Side-chain swaps in a minibinder against a bacterial 4Fe-4S binding domain-containing protein

The starting design was a 63-residue minibinder, modelled against a bacterial 4Fe-4S binding domain-containing protein. All structures and binding outcomes here came from computation, and none was measured.

Target sequence: MITLYINDQAIEAEAEITVLQVARARNIHIPTLCHHPALKPSGSCKVCAVAVEQSSGKKAVMLSCLLKVKPGLRLWTKGDEVHQARTRALMKLFDMAPMSERIHTLAEKEGITLPPAPDGCIRCRLCIRVCKEIIGKEALRMEKCDGRQMVIPDPERCIGCGTCANICPTQAITINEDGGVRAVSIRGTVFGRHALLRCQGCGKYYATEKQIRLMEERTAPHPQVKEHHNYCAHCAKLFSDRLQVLEKQPPRQQTNK

Starting binder sequence: MKNIIRLLVMSEKYDLYIVDINIDFEVVRAVNLSTDKVYTDPKEIKKALGDDYEIVQFIPVIN

Co-folded model of the target and the binder:
């Protein structure tokens, strides 16, 4: 049996075990990421840092998963030296895996501030521009949130057309179609959920009702154009061919061209 | 292809086209659905589509 001191508390421990093992057996908190009880310790993540008193009386940072207990060992699992060491470790881990939810959760639990996780958006504004300039709905805007510019959706303005997802260069905006519903998402959160209509030619899902209403409002009274809104692109071609063959006088479009 | 806007359009002459529009909002490809002819030259695209074309549908590009 060996006597060591953790946070000024005397602890009796067996030889040939690590400080991390002793701390865990006594419910003393030492954070870890790369530790597994079935595996030899590696020291890779460095999150298990503790401050150890040296013979000089000064403190040095050591990894508790690799540090074996010794008679008279004095160490602390908290304090400025420990916080700084764990902050450096988590910043390095963040640099390597910035999207890891576990790294961000661990940092929050340890009172360590990391930069915001990358959200996949490069702030190019293409989605905003296309929704304003081509779609005409302005369902997306740029706002400053949490110290950075973010694309913020307005679900009521969204027609579910998916054009913003088409143009997004990093796929921060995506679409998913399932069960006759198109969901448009940004940063993993759905902001537009729309039922799909079926093509009158082939019955496949092709567009949202809001898409079709917008196209009907936007087009002048062109009977040939308006009827094409009811078909997917393939069937629109077939309908147009049939109309040209059957019609002796095509529906008059109030156009002079 | 990624980073495009894909539309079904009707030209001023009432021909159906599928058009691809780039990030600068320029039409970079047009396909006449009746003839299957593909246009990639900007001057030929403008001549084929005219100055005003009507958007018939927005087409998602799912990959």

The binder lay across a largely helical site. Its strand 5, including E54 to I59, ran past target M215, H222 and H228, placed F58 against target I135, I159 and C161, and made a backbone hydrogen bond to target N166. Binder I5, I23 and F25 covered a patch including target L126, V130 and I134, while binder M10 and L16 met target H228. Each trial was compared with the baseline, the best design up to that point.

Trial 1. Y14T left predicted binding essentially unchanged and was not kept. On binder strand 2, tyrosine had only grazed target H222 and Q224, and threonine made no consistent contact. A hydrogen bond from binder Q57 to the target H228 backbone also disappeared. The ring apparently contributed little.

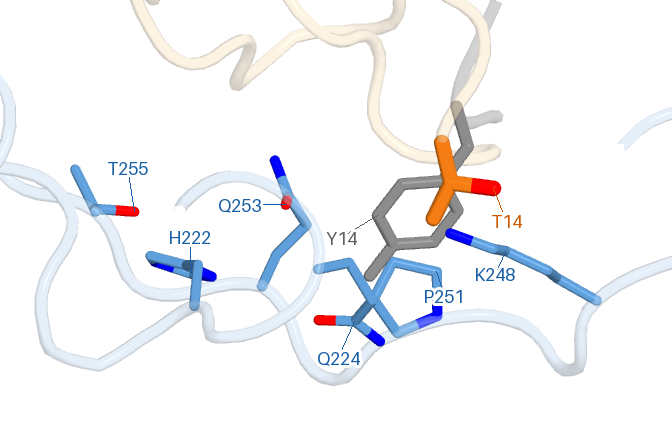
Y14T near target H222 and Q224, with the old side chain gray, the new one orange and target residues blue. In every panel, a dashed line is a polar contact in that particular model; only those that persist from model to model count as bonds in the text.

Trial 2. V61I was superior by the score and became the baseline. Both residues at this binder loop position rested against target N166 and hydrogen-bonded to it through the backbone. Nearby, binder P60 gained contact with target R182 and binder I62 with target E177, although the Q57 bond to target H228 was lost. The extra carbon may have seated this end of the binder more closely.

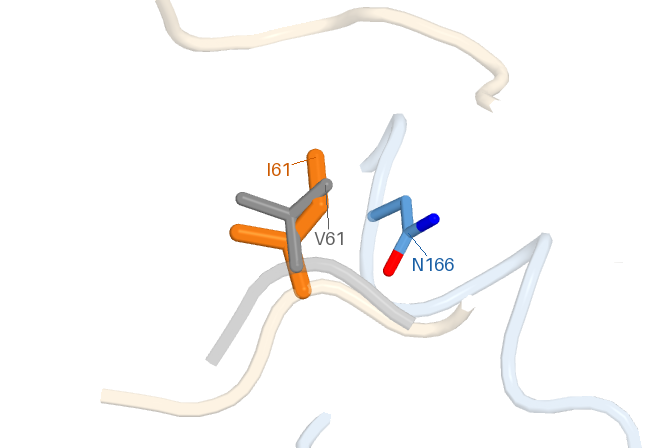
V61I beside target N166.

Trial 3. I21V/F58L was far inferior by the score and was discarded. Binder I21, on strand 2, had brushed target I134, whereas F58 had lain among target I135, I159, C161, Q211, L214 and M215. The variant could not be placed with confidence. Losing a ring from that mostly nonpolar pocket was a plausible cause, but the swaps were not separated.

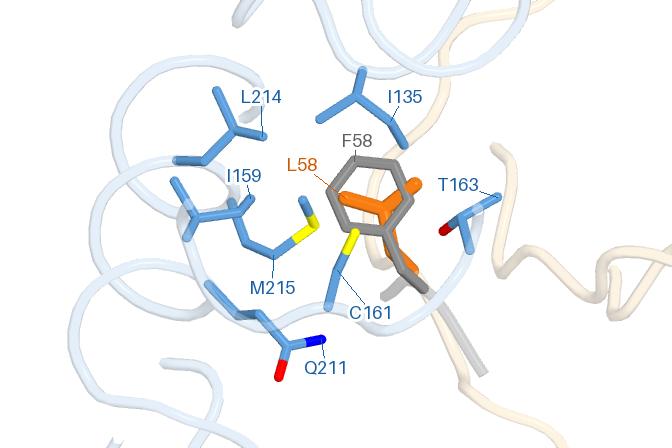
F58L among target I135, I159, C161, Q211, L214 and M215.

Trial 4. M1G scored about level with the baseline, which stood. The binder's terminal methionine had no persistent target contact, and glycine only skimmed target Q171, suggesting that this side chain was dispensable.

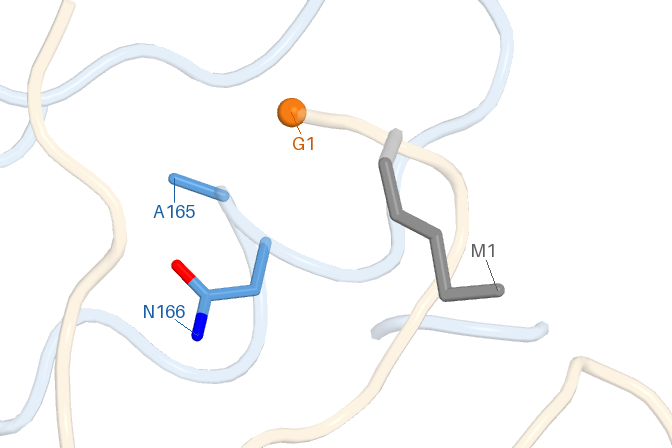
M1G near target A165 and N166, with the old binder laid onto the new pose.

Trial 5. Y14D/I62L improved predicted binding, and both swaps were carried forward. Binder residue 14 touched target Q224 before and after, and loop residue 62 stayed against target I175 and E177. Aspartate may have suited the polar glutamine, or leucine may have fitted better, but the unchanged partners neither explained the gain nor assigned it to one swap.

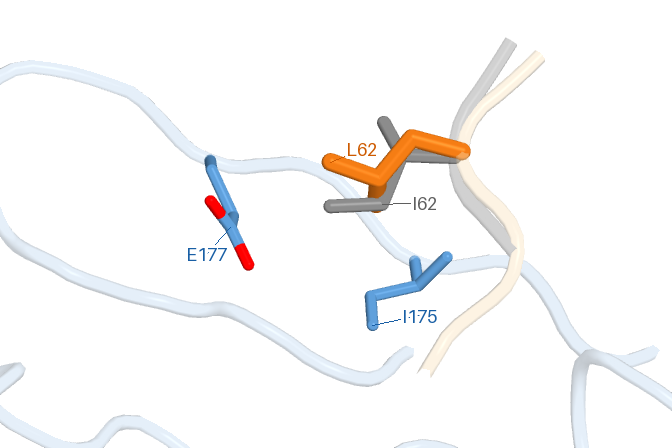
I62L beside target I175 and E177.

Trial 6. N3E/I61Y sharply reduced predicted binding and was not kept. Binder loop residue N3 had hydrogen-bonded to the backbone of target I167 and C168 and touched P169, while I61 had engaged target N166. No reliable pose emerged. Glutamate cannot donate hydrogen bonds as asparagine does, and tyrosine may have been too bulky; either could have been responsible.

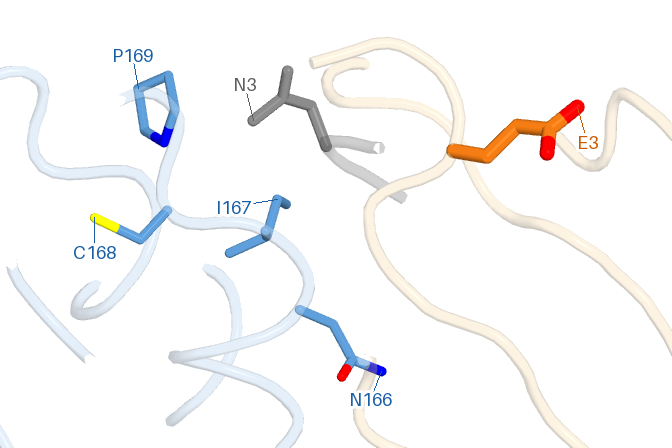
N3E near target N166, I167, C168 and P169, with the variant laid onto the earlier design's pose.

Trial 7. F25Y/P60K was much inferior by the score, and the baseline remained. In the binder's loops, F25 had covered target R129, V130, E133 and I134, and P60 had met target R182. The variant's placement was uncertain. Lysine would loosen the backbone and bring a like charge toward R182, and tyrosine's hydroxyl might have fitted poorly, but neither effect was isolated.

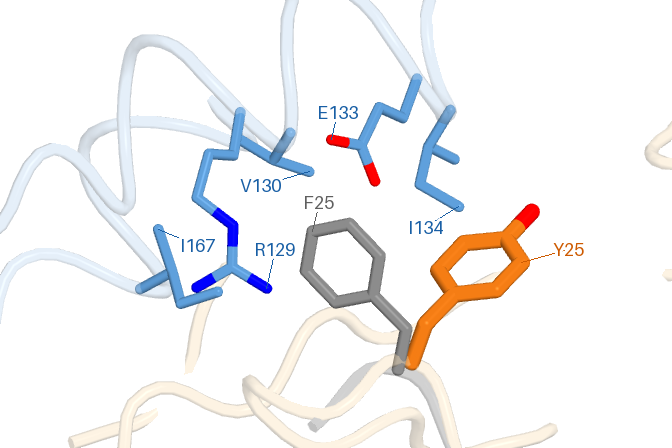
F25Y near target R129, V130, E133 and I134, with the variant laid onto the earlier design's pose.

Trial 8. F25N made little difference to predicted binding and was not adopted. Asparagine held none of the ring's contacts with target R129, V130, E133 and I134. Binder L33 gained target A233, while binder L16 lost target H228 and binder F58 lost target L214. Despite its broad footprint, F25 thus seemed replaceable in this background.

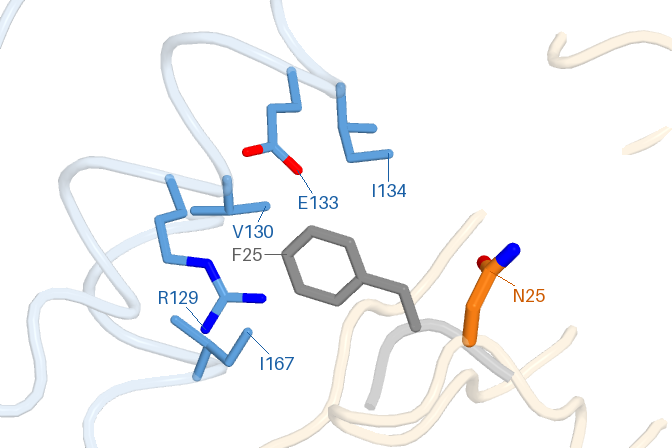
F25N near target R129, V130, E133 and I134.

Trial 9. L8T reduced predicted binding and was dropped. Leucine on binder strand 1 had rested on target A233, whereas threonine made no lasting contact. The hydrogen bond between binder E54 and target H222 also vanished. A short, polar side chain probably could not reach and cover the nonpolar alanine.

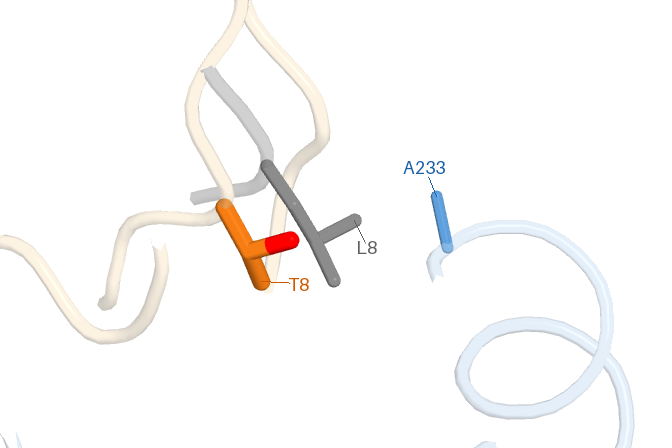
L8T opposite target A233.

Trial 10. With L16W, predicted binding was about the same, and leucine was retained. On binder strand 2, leucine had touched target H228, A236 and K237; tryptophan kept H228 and exchanged the others for V225. Binder S34 gained a hydrogen bond to target D241. The larger ring appeared to trade contacts without net benefit.

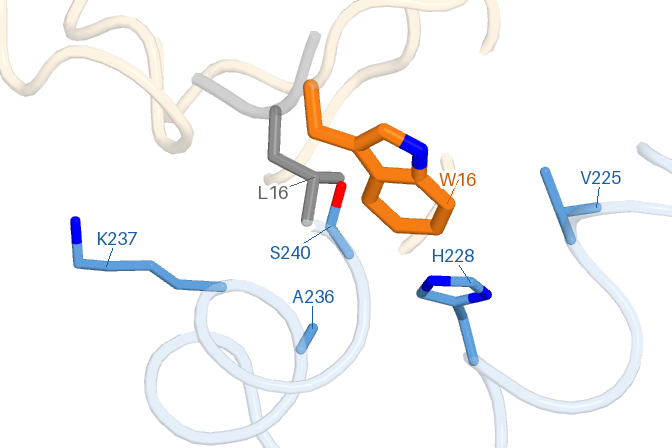
L16W among target V225, H228, A236 and K237.

Trial 11. N3R/F58L greatly reduced predicted binding and was set aside. Arginine at binder position 3 still touched target P169 but lost the hydrogen bonds to the I167 and C168 backbone. Leucine at 58 kept target I135, C161, Q211 and M215, including the backbone bond to Q211, but no longer reached I159 or L214. Both missing polar bonds and an underfilled pocket could have contributed.

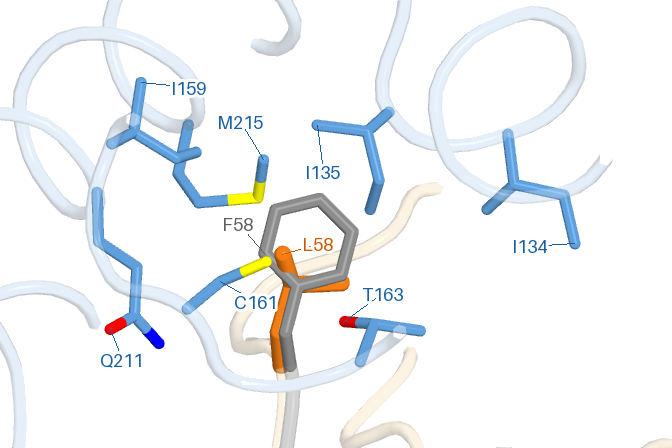
F58L among target I135, I159, C161, Q211 and M215.

Trial 12. E54A/F58R was far inferior by the score and was not carried forward. On binder strand 5, E54 had hydrogen-bonded to target H222 and touched V225, while F58 had filled the pocket around target I135 and I159. The model found no dependable placement. Burying arginine's charge would be expected to be costly, although the alanine's share was unknown.

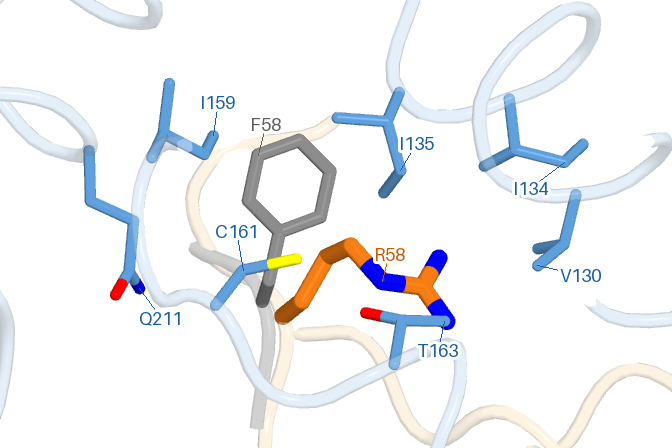
F58R near target I135, I159, C161 and Q211, with the variant laid onto the earlier design's pose.

Trial 13. E54L improved predicted binding and gave the next baseline. Leucine stayed against target H222 but gave up glutamate's hydrogen bond to it and the contact with V225. Binder L33 gained a backbone hydrogen bond to target K237. The H222 bond was evidently unnecessary, perhaps because a nonpolar side chain could cover the histidine without the cost of stripping water from a charge.

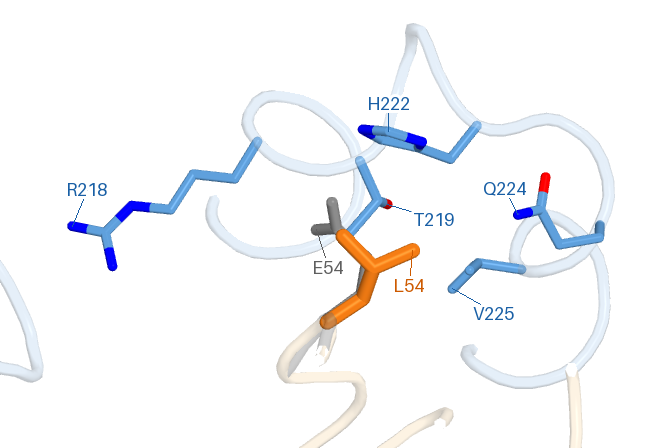
E54L near target T219, H222 and V225.

Trial 14. L8F/I21M was superior by the score, and both swaps entered the baseline. Binder L8 had by then only grazed target A236, whereas phenylalanine covered A233 and A236. Methionine at 21 reached target I134, which isoleucine had not held consistently. Binder M10, L16 and L33 gained target H228, K237 and A233, respectively. Hydrogen bonds from binder D14 to target Q224 and binder L33 to target K237 were lost, as was binder V56's contact with target V225. Longer nonpolar side chains plausibly closed gaps, though neither swap could be credited alone.

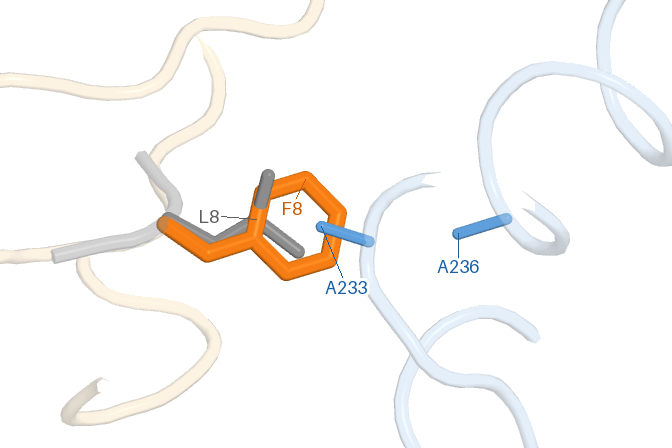
L8F opposite target A233 and A236.

Trial 15. F58I strongly reduced predicted binding, so phenylalanine stayed. Isoleucine kept target I135, C161 and M215 and the backbone bond to Q211, but lost I159. Along the binder, Q57 lost target I212, I59 lost its backbone bond to target N166, and P60 lost target I175. This lone swap suggested that the ring both filled the pocket and held the strand in position, consistent with the earlier leucine and arginine variants.

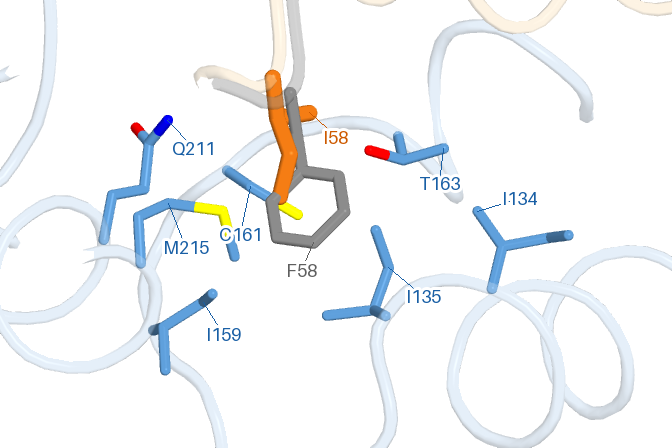
F58I among target I135, I159, C161, Q211 and M215.

Trial 16. D14T/F25A was inferior by the score and was not kept. Threonine at binder position 14 made only glancing contact with target Q224, where aspartate had sat closely. Alanine at 25 lost target R129, V130, E133 and I134, and binder Q57 lost target I212. Y14T and F25N had each been neutral in earlier backgrounds, so the decline could not be pinned on either position.

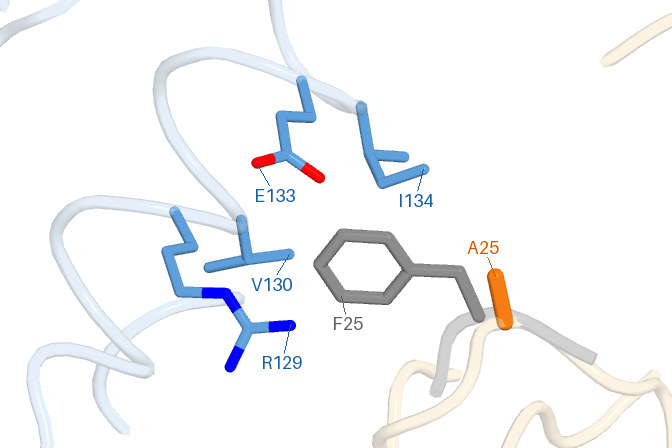
F25A near target R129, V130, E133 and I134.

The best design overall came from trial 14 and carried L8F/Y14D/I21M/E54L/V61I/I62L. It was far superior to the start by the score, and its interface was predicted with confidence.

Final binder sequence: MKNIIRLFVMSEKDDLYIVDMNIDFEVVRAVNLSTDKVYTDPKEIKKALGDDYLIVQFIPILN

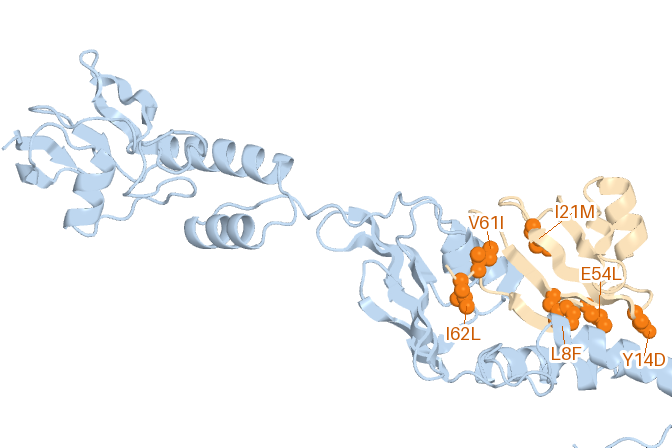
The whole final complex, with the target pale blue, the binder pale orange and side chains that differ from the start as orange spheres.

The predictions favored, above all, phenylalanine at binder position 58, in the pocket formed by target I135, I159, C161 and M215, with backbone hydrogen bonds from binder 58 to target Q211 and from binder 59 and 61 to target N166. Around this anchor they favored nonpolar side chains: leucine at 54 against target H222, isoleucine at 61 against target N166 and, as a pair, phenylalanine at 8 over target A233 and A236 with methionine at 21 on target I134. Aspartate at 14 and leucine at 62 were likewise supported only together. Binder I5, I23 and Q57 also carried contacts but were never varied, while positions 1, 16 and 25 each tolerated a substitution.

The predictions argued against replacing the ring at 58 with an aliphatic or charged side chain, and against a short polar residue at 8. Charges at 3, lysine at 60 and tyrosine at 25 or 61 also warranted caution, although each appeared only alongside a second swap.